# Substitutions in a minibinder against a DUF1499 protein

An aspartate in a loop, just past the end of an acidic strand, marks this site on a DUF1499 domain-containing protein from the TACK group. The starting binder was an 88-residue miniprotein. All structures and binding effects described here were computed, not measured.

Target: MAYLRDEKEKLEIDFSLGKVWAAISKAVKELEWTIQEQNNSDYKLKIKTKPGFLAYSSIFHIEVNSVDENKTHMTVYAETPVTTITAMADFGRTRDRIDRFIEALAKQMNKEKNKQLTAQKNTDNKDKEHSHQ

Starting binder: NDTIVEIPLPNSRGDIYSLKVESLGDLIYLITLSFEGERFSAIVPKDDEGLERAVDRVIARVFADDSDEERKERAREELLEFLREALQ

This is the structural model for those sequences.
């Protein structure tokens, strides 16, 4: 008999929707997971993880929406089919995959913040050069 | 994934939430609040305003059923002060 194991997490991310949306794709690429479906109008993704040892892939359903200009809400719903044989060995695996995704996403947000700071520095230098001549 | 703070947060009903704060690089915190299998996470910039926003979100969730506004404000101030010290 097969069962469906699922886990859910809600996130609030202090970055704009566009930056978060782009960062999800980069996090998925870093994890070497597969985007199965992508809806750019509704900001919904269906992602398939790599299978584990004696384990099926998880399917992630991700929904993203703007709270305001610099705050984004995300839900992650992950489900993993398990058999009676694998159910005990799969304890915590779906939650671990969510944790890996969130860490990968947070690393991408750190890179995005660094790009913002670098772009600010370059813009400030250009403004000073024009102003002082 | 360098610096980890992990503490229990009881509300007035005696429910004990778990709060974890992780430093994932130089510029962001990852904050995770857990209770009975439910999880909420926040990704905020590493600055005082980002930390205040994270604390506000945590207090709103831990004390969602608490009508005592003075208790919630005291808890907010205590948590914020603790995290400022712990994350230096």
């Amino acid at each position: 008999m097969a069962y469906l194991r699922d886990e859910k997490e809600k996130l609030e991310i202090d970055f704009s929707l566009g930056k978060v949306w782009a960062a999800i794709s980069k996090a998925v690429k870093e994890l070497e997971w597969t985007i199965q479906e992508q809806n750019n109008s509704d900001y919904k993704l269906k992602i398939k993880t790599k299978p584990g040892f004696l384990a099926y892939s998880s399917i992630f359903h991700i929904e993203v929406n703007s709270v305001d200009e610099n705050k984004t809400h995300m839900t992650v719903y992950a489900e993993t089919p398990v058999t009676t044989i694998t159910a005990m060995a799969d304890f915590g695996r779906t939650r671990d995959r969510i944790d890996r995704f969130i860490e990968a996403l947070a690393k991408q947000m750190n890179k995005e913040k660094n790009k913002q700071l670098t772009a600010q520095k370059n813009t400030d230098n250009k403004d000073k050069e024009h102003s002082h001549q | 994934n360098d610096t980890i703070v992990e503490i229990p947060l009881p509300n007035s009903r005696g429910d004990i939430y778990s709060l974890k704060v992780e430093s994932l690089g130089d510029l962001i915190y990852l904050i995770t609040l857990s209770f009975e299998g439910e999880r909420f996470s926040a990704i905020v910039p590493k600055d005082d305003e980002g930390l205040e926003r994270a604390v506000d979100r945590v207090i709103a969730r831990v004390f969602a059923d608490d009508s005592d506004e003075e208790r919630k404000e005291r808890a907010r101030e205590e948590l914020l002060e603790f995290l400022r010290e712990a994350l230096q």

The binder's fourth strand paired with target K10, E12 and D14, and its first helix presented arginines to E12 and D14. Binder residues 24 to 30 lay along the target helix bearing A106 and N110. Each design was compared with the template, the best sequence up to that point.

## E to A at position 81

Binder E81, in the second helix, had no lasting target contact. Predicted affinity was essentially unchanged. Alanine made none either, and the template was kept.

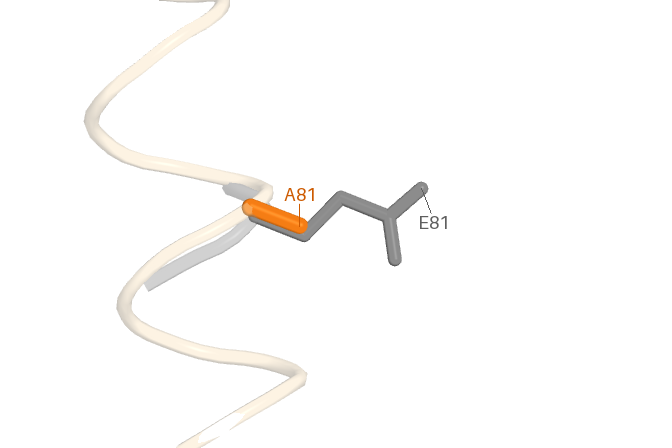
E to A at position 81, with the old side chain gray and the new one orange; target residues, blue in close-ups, are too distant to appear. Dashes in these pictures mark polar contacts in a single prediction; the text counts only contacts that most of the models share.

## N to M at position 1, I to A at 7, R to Y at 57

Binder N1 grazed target K107, I7 was away from the interface, and R57 formed salt bridges with target E12 and D14. Predicted affinity fell sharply. M1 reached target E103, but Y57 only rested against E12. The lost bridges probably contributed, and shortening I7 may have loosened the binder's own fold.

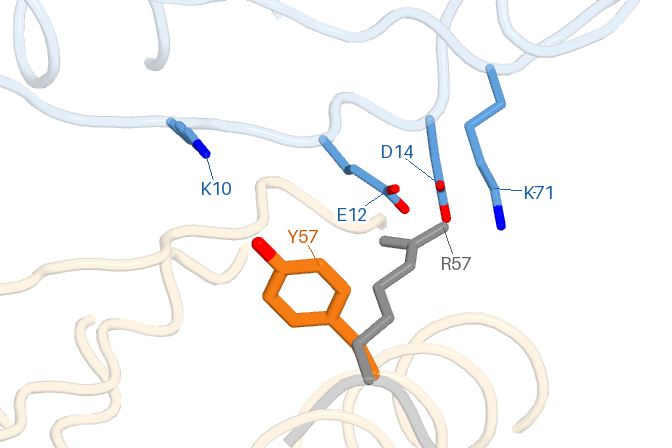
R to Y at position 57, with target K10, E12, D14 and K71.

## R to S at position 53

From the first helix, binder R53 paired with target D14. The design was predicted to bind more weakly. Serine only skimmed D14 and K71, apparently too short and uncharged to replace the salt bridge.

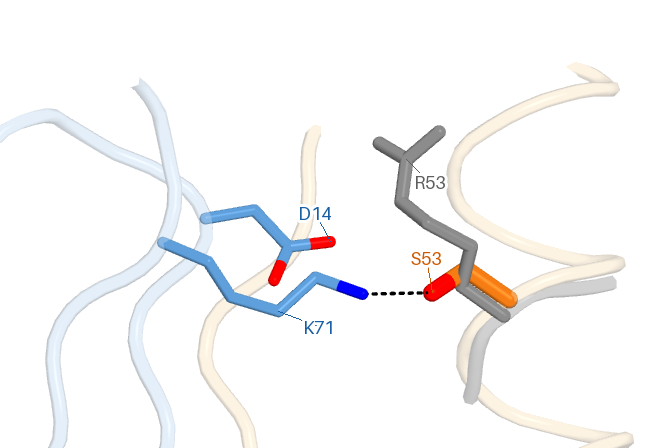
R to S at position 53, with target D14 and K71.

## R to Y at position 57

This substitution changed only binder R57, which bridged target E12 and D14 beside the positive K71. Predicted affinity was lower. Tyrosine kept contact with E12 but neither bridge, suggesting that attraction to the acids outweighed repulsion from K71.

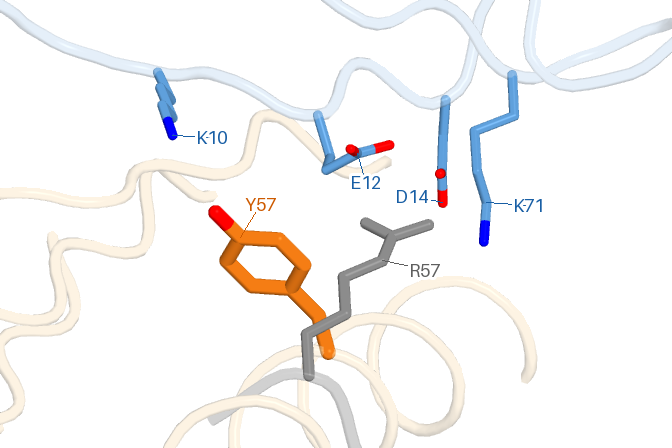
R to Y at position 57, with target K10, E12, D14 and K71.

## R to Q at position 39, A to D at 42, R to A at 61

Binder R39 formed salt bridges with target E9 and D99, A42 brushed E12, and R61 paired with E12. Predicted affinity dropped steeply. Q39 hydrogen-bonded to target R95, D42 stayed at the edge of E12, and A61 lost contact. Binder R57 also lost its bridge to E12. Removing positive charge and adding an acid probably suited this acidic surface poorly.

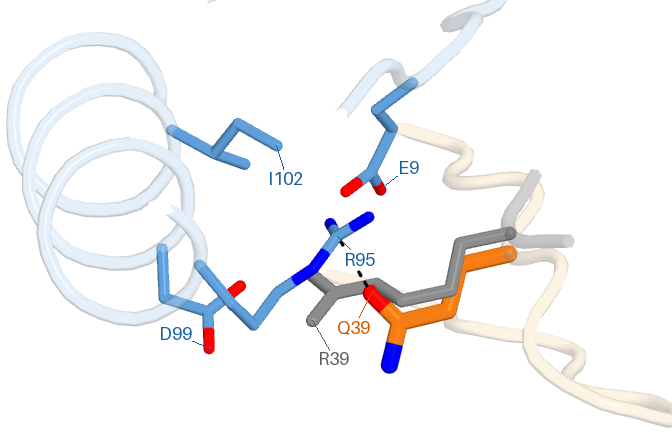
R to Q at position 39, with target E9, R95, D99 and I102.

## R to H at position 39, F to N at 40, S to D at 41

In the pairing strand, binder R39 bridged target E9 and D99, F40 lay against E12, and S41 hydrogen-bonded to E9. The design was predicted to bind much more weakly. H39 touched only target R95, and N40 hardly reached K10. D41 preserved the backbone pairing but put a negative charge beside E9, so repulsion may have compounded the lost contacts.

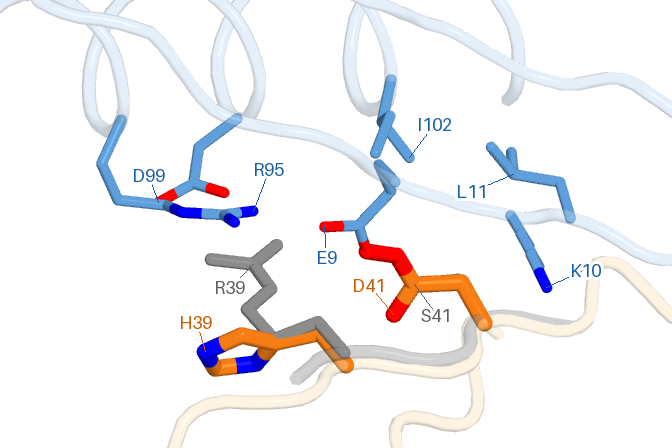
S to D at position 41 and R to H at 39, with target E9, L11, R95 and D99.

## D to N at position 26, I to P at 28, F to R at 40

Binder D26 had a backbone hydrogen bond to target N110, I28 nestled against F15, M109 and N110, and F40 covered E12. Predicted affinity fell. P28 touched F15 and A106, and both N26 and binder L27 lacked the earlier bonds to N110, so proline may have reshaped the loop. R40 sat near the like-charged target K10, another possible cost.

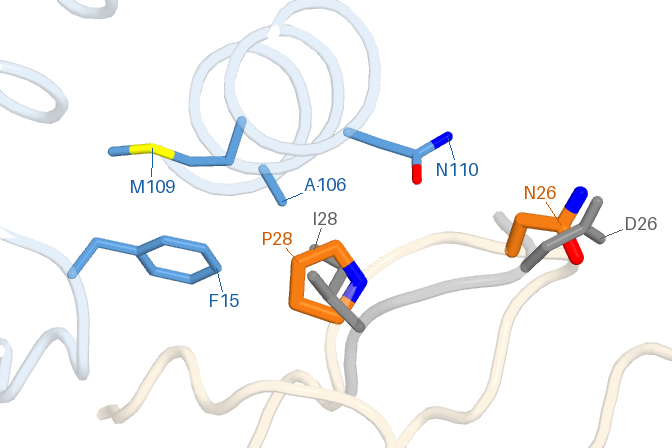
I to P at position 28 and D to N at 26, with target F15, A106, M109 and N110.

## E to S at position 22, F to Y at 40, I to V at 43

Binder E22 sat near the like-charged target E103, F40 met E12, and I43 reached I13, L105, A106 and M109. Predicted affinity was lower. S22 left the interface and Y40 gained a hydrogen bond to E12. V43 kept the strand pairing and I13 but no longer reached the target helix, plausibly leaving a hydrophobic gap.

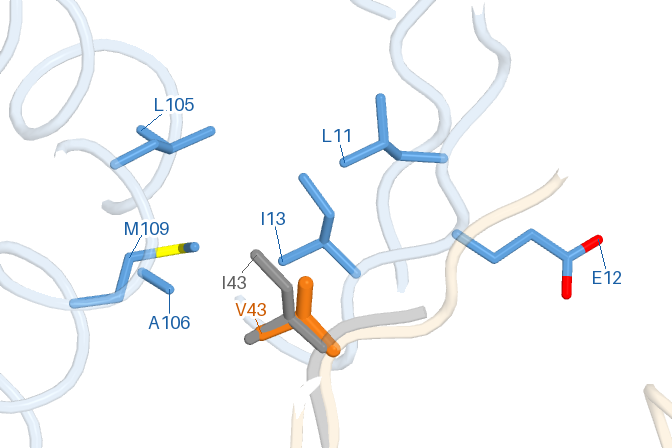
I to V at position 43, with target I13, L105, A106 and M109.

## D to N at position 26

Binder D26 was linked to target N110 by a backbone hydrogen bond. Predicted affinity held about level, and the template stayed. N26 bonded to target N114 instead. This substitution was therefore unlikely to explain, by itself, the decline seen when it accompanied P28 and R40.

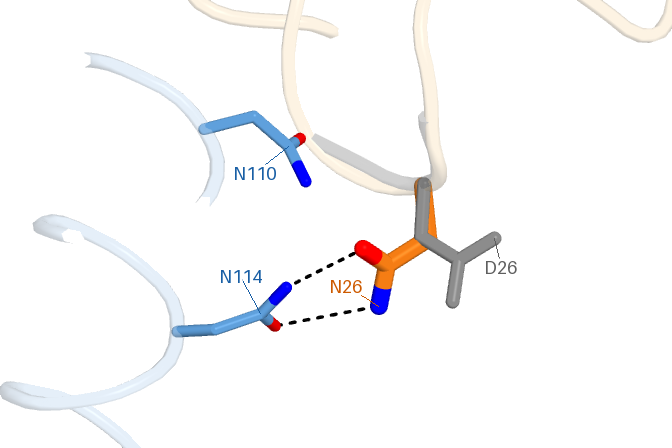
D to N at position 26, with target N110 and N114.

## N to M at position 1, L to A at 24, R to Y at 57

Binder N1 lay at the fringe of target K107, L24 touched A106, and R57 bridged E12 and D14. Predicted affinity rose, and this design became the template. M1 met target E103, A24 kept contact with A106, and Y57 lay against E12 and K71 while hydrogen-bonding to D14.

Y57 alone had lowered predicted affinity, so the gain probably depended on its companions. A smaller residue at 24 might let the loop settle against the helix, but neither A24 nor M1 was tested alone.

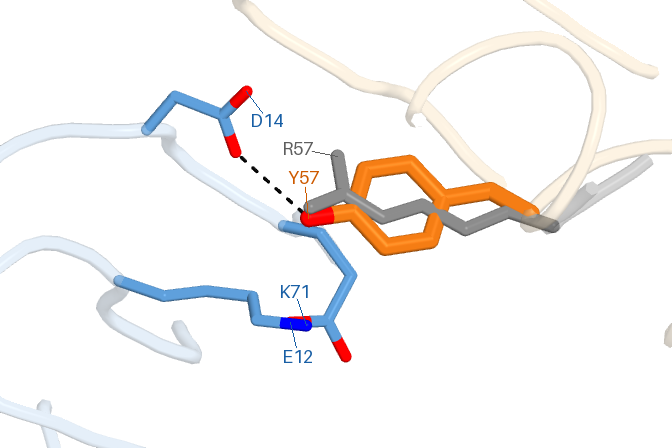
R to Y at position 57, with target E12, D14 and K71.

## I to L at position 43, D to G at 47, Y to M at 57

Binder I43 filled the space between the target's strand and helix, D47 had no steady partner, and Y57 bonded to target D14. Against the new template, predicted affinity fell. L43 gained target L11 but lost M109, G47 stayed out of contact, and M57 scarcely touched E12. Methionine's inability to supply tyrosine's hydrogen bond may have mattered, as may the altered fit at 43.

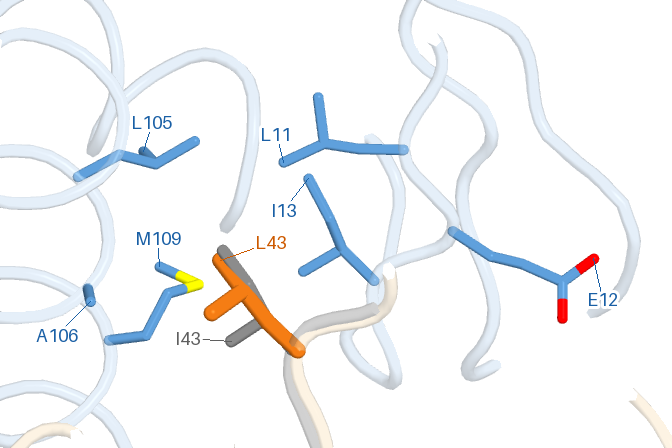
I to L at position 43, with target L11, I13, L105, A106 and M109.

## A to S at position 60

Binder A60, in the first helix, did not engage the target. Predicted affinity barely moved. Serine also stayed clear, and the substitution was not carried forward.

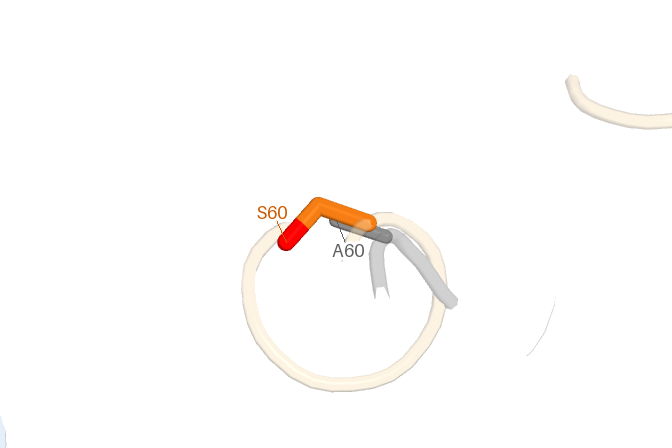
A to S at position 60, with no target residue near enough to draw.

## S to E at position 41

Binder S41 hydrogen-bonded to target E9, touched L11, and paired with the K10 and E12 backbone. The design was predicted to bind more weakly. Glutamate kept the pairing and reached target I102, but, like the earlier aspartate, replaced the bond to E9 with likely repulsion. Neighboring binder F40 also lost contact with target K10 and E12.

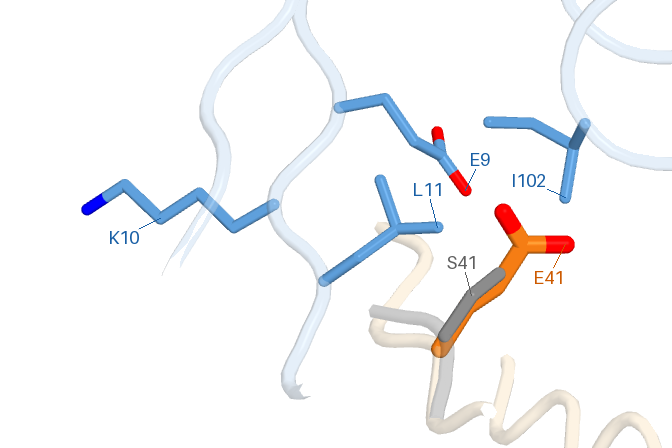
S to E at position 41, with target E9, K10, L11 and I102.

## L to E at position 27, I to Y at 43, D to A at 47

Binder L27 lay along target K113, N114 and L117, I43 sat among I13, L105, A106 and M109, and D47 was free of the target. Predicted affinity was far lower. The complex could not be modelled reliably, leaving the new contacts unknown. Tyrosine may have been too bulky at 43, and glutamate may have been a poor neighbor for target L117.

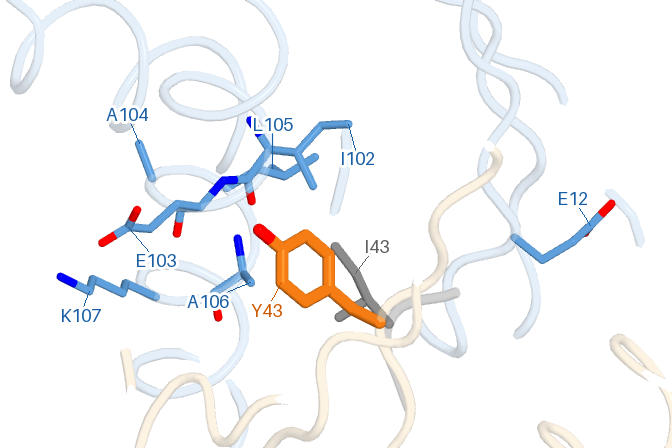
I to Y at position 43, overlaid on the template's pose, with target E12, I102, L105 and A106.

## Y to K at position 57

Binder Y57 touched target E12 and K71 and hydrogen-bonded to D14. Predicted affinity was higher, making this design the template. Lysine restored salt bridges to both acids despite the nearby K71. Together with the earlier arginine comparison, this suggested a preference for a long, positive side chain here.

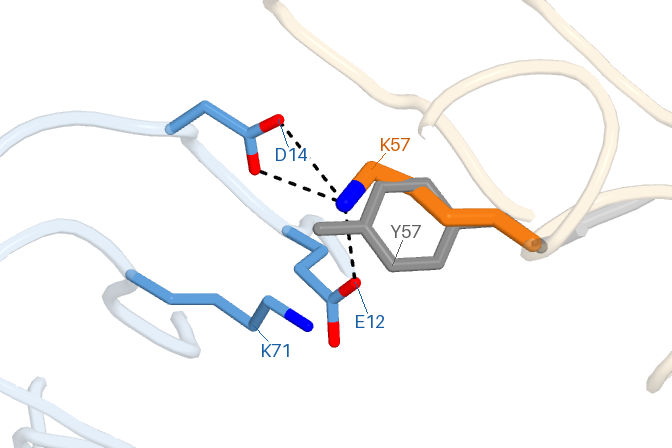
Y to K at position 57, with target E12, D14 and K71.

## I to A at position 7, R to K at 13, K to Y at 57

Binder I7 and R13 had no persistent target contacts, while K57 bridged target E12 and D14. Predicted affinity fell. A7 and K13 remained off the interface, and Y57 merely leaned on E12. Losing the bridges again was a likely cause, though the other substitutions could have contributed.

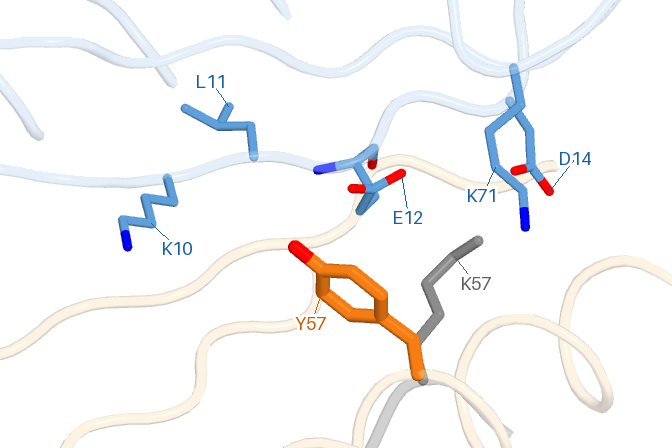
K to Y at position 57, with target E12, D14 and K71.

## G to E at position 37, R to K at 39, R to Y at 53

Binder G37 had no target partner, R39 bridged target E9 and D99, and R53 paired with D14. Predicted affinity was about the same, so the template stood. E37 brushed target R95, and K39 kept the D99 bridge. Y53 hydrogen-bonded to E12 and lay against D14 and K71, while binder K57 lost its bridges. The ring's contacts, which serine could not offer at 53, may have offset those losses.

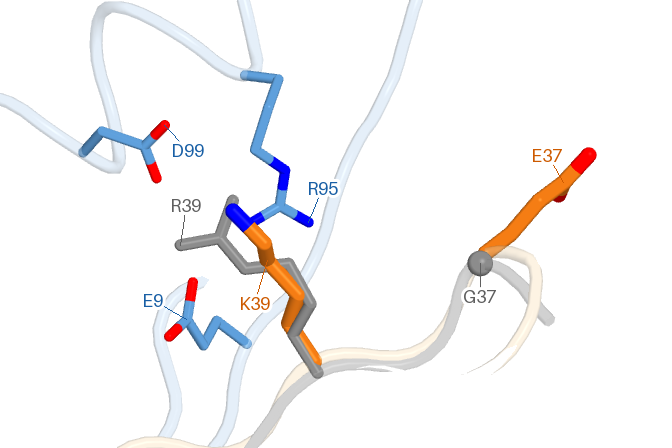
R to K at position 39 and G to E at 37, with target E9, R95 and D99.

## The final design

The best design carried N to M at position 1, L to A at 24 and R to K at 57, the last by way of tyrosine. It was predicted to bind far more tightly than the start, with a confidently modelled interface.

Final binder: MDTIVEIPLPNSRGDIYSLKVESAGDLIYLITLSFEGERFSAIVPKDDEGLERAVDKVIARVFADDSDEERKERAREELLEFLREALQ

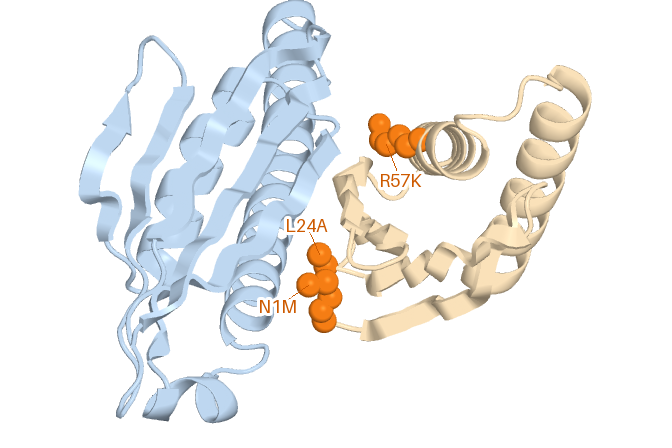
The final complex, with the target pale blue, the binder pale orange, and side chains that differ from the start as orange spheres.

## What this target wants from a binder

The predictions favored a binder strand paired with target K10, E12 and D14 and flanked by positive charge. That meant lysine at binder position 57, facing E12 and D14, and arginine at 53, facing D14, although tyrosine at 53 was tolerated in one combination. Position 39 appeared to suit a basic residue reaching target D99, and 41 a small, neutral hydrogen-bonding residue beside E9.

Toward the target helix, the favored designs kept hydrophobic L27, I28 and I43, and gained M1 and A24 together. Evidence for these positions came only from combined substitutions.

The predictions argued against acids at binder position 41, serine at 53, and stripping positive charge from the acidic patch. Less directly, they discouraged proline at 28, glutamate at 27, alanine at 7, and valine, leucine or tyrosine at 43.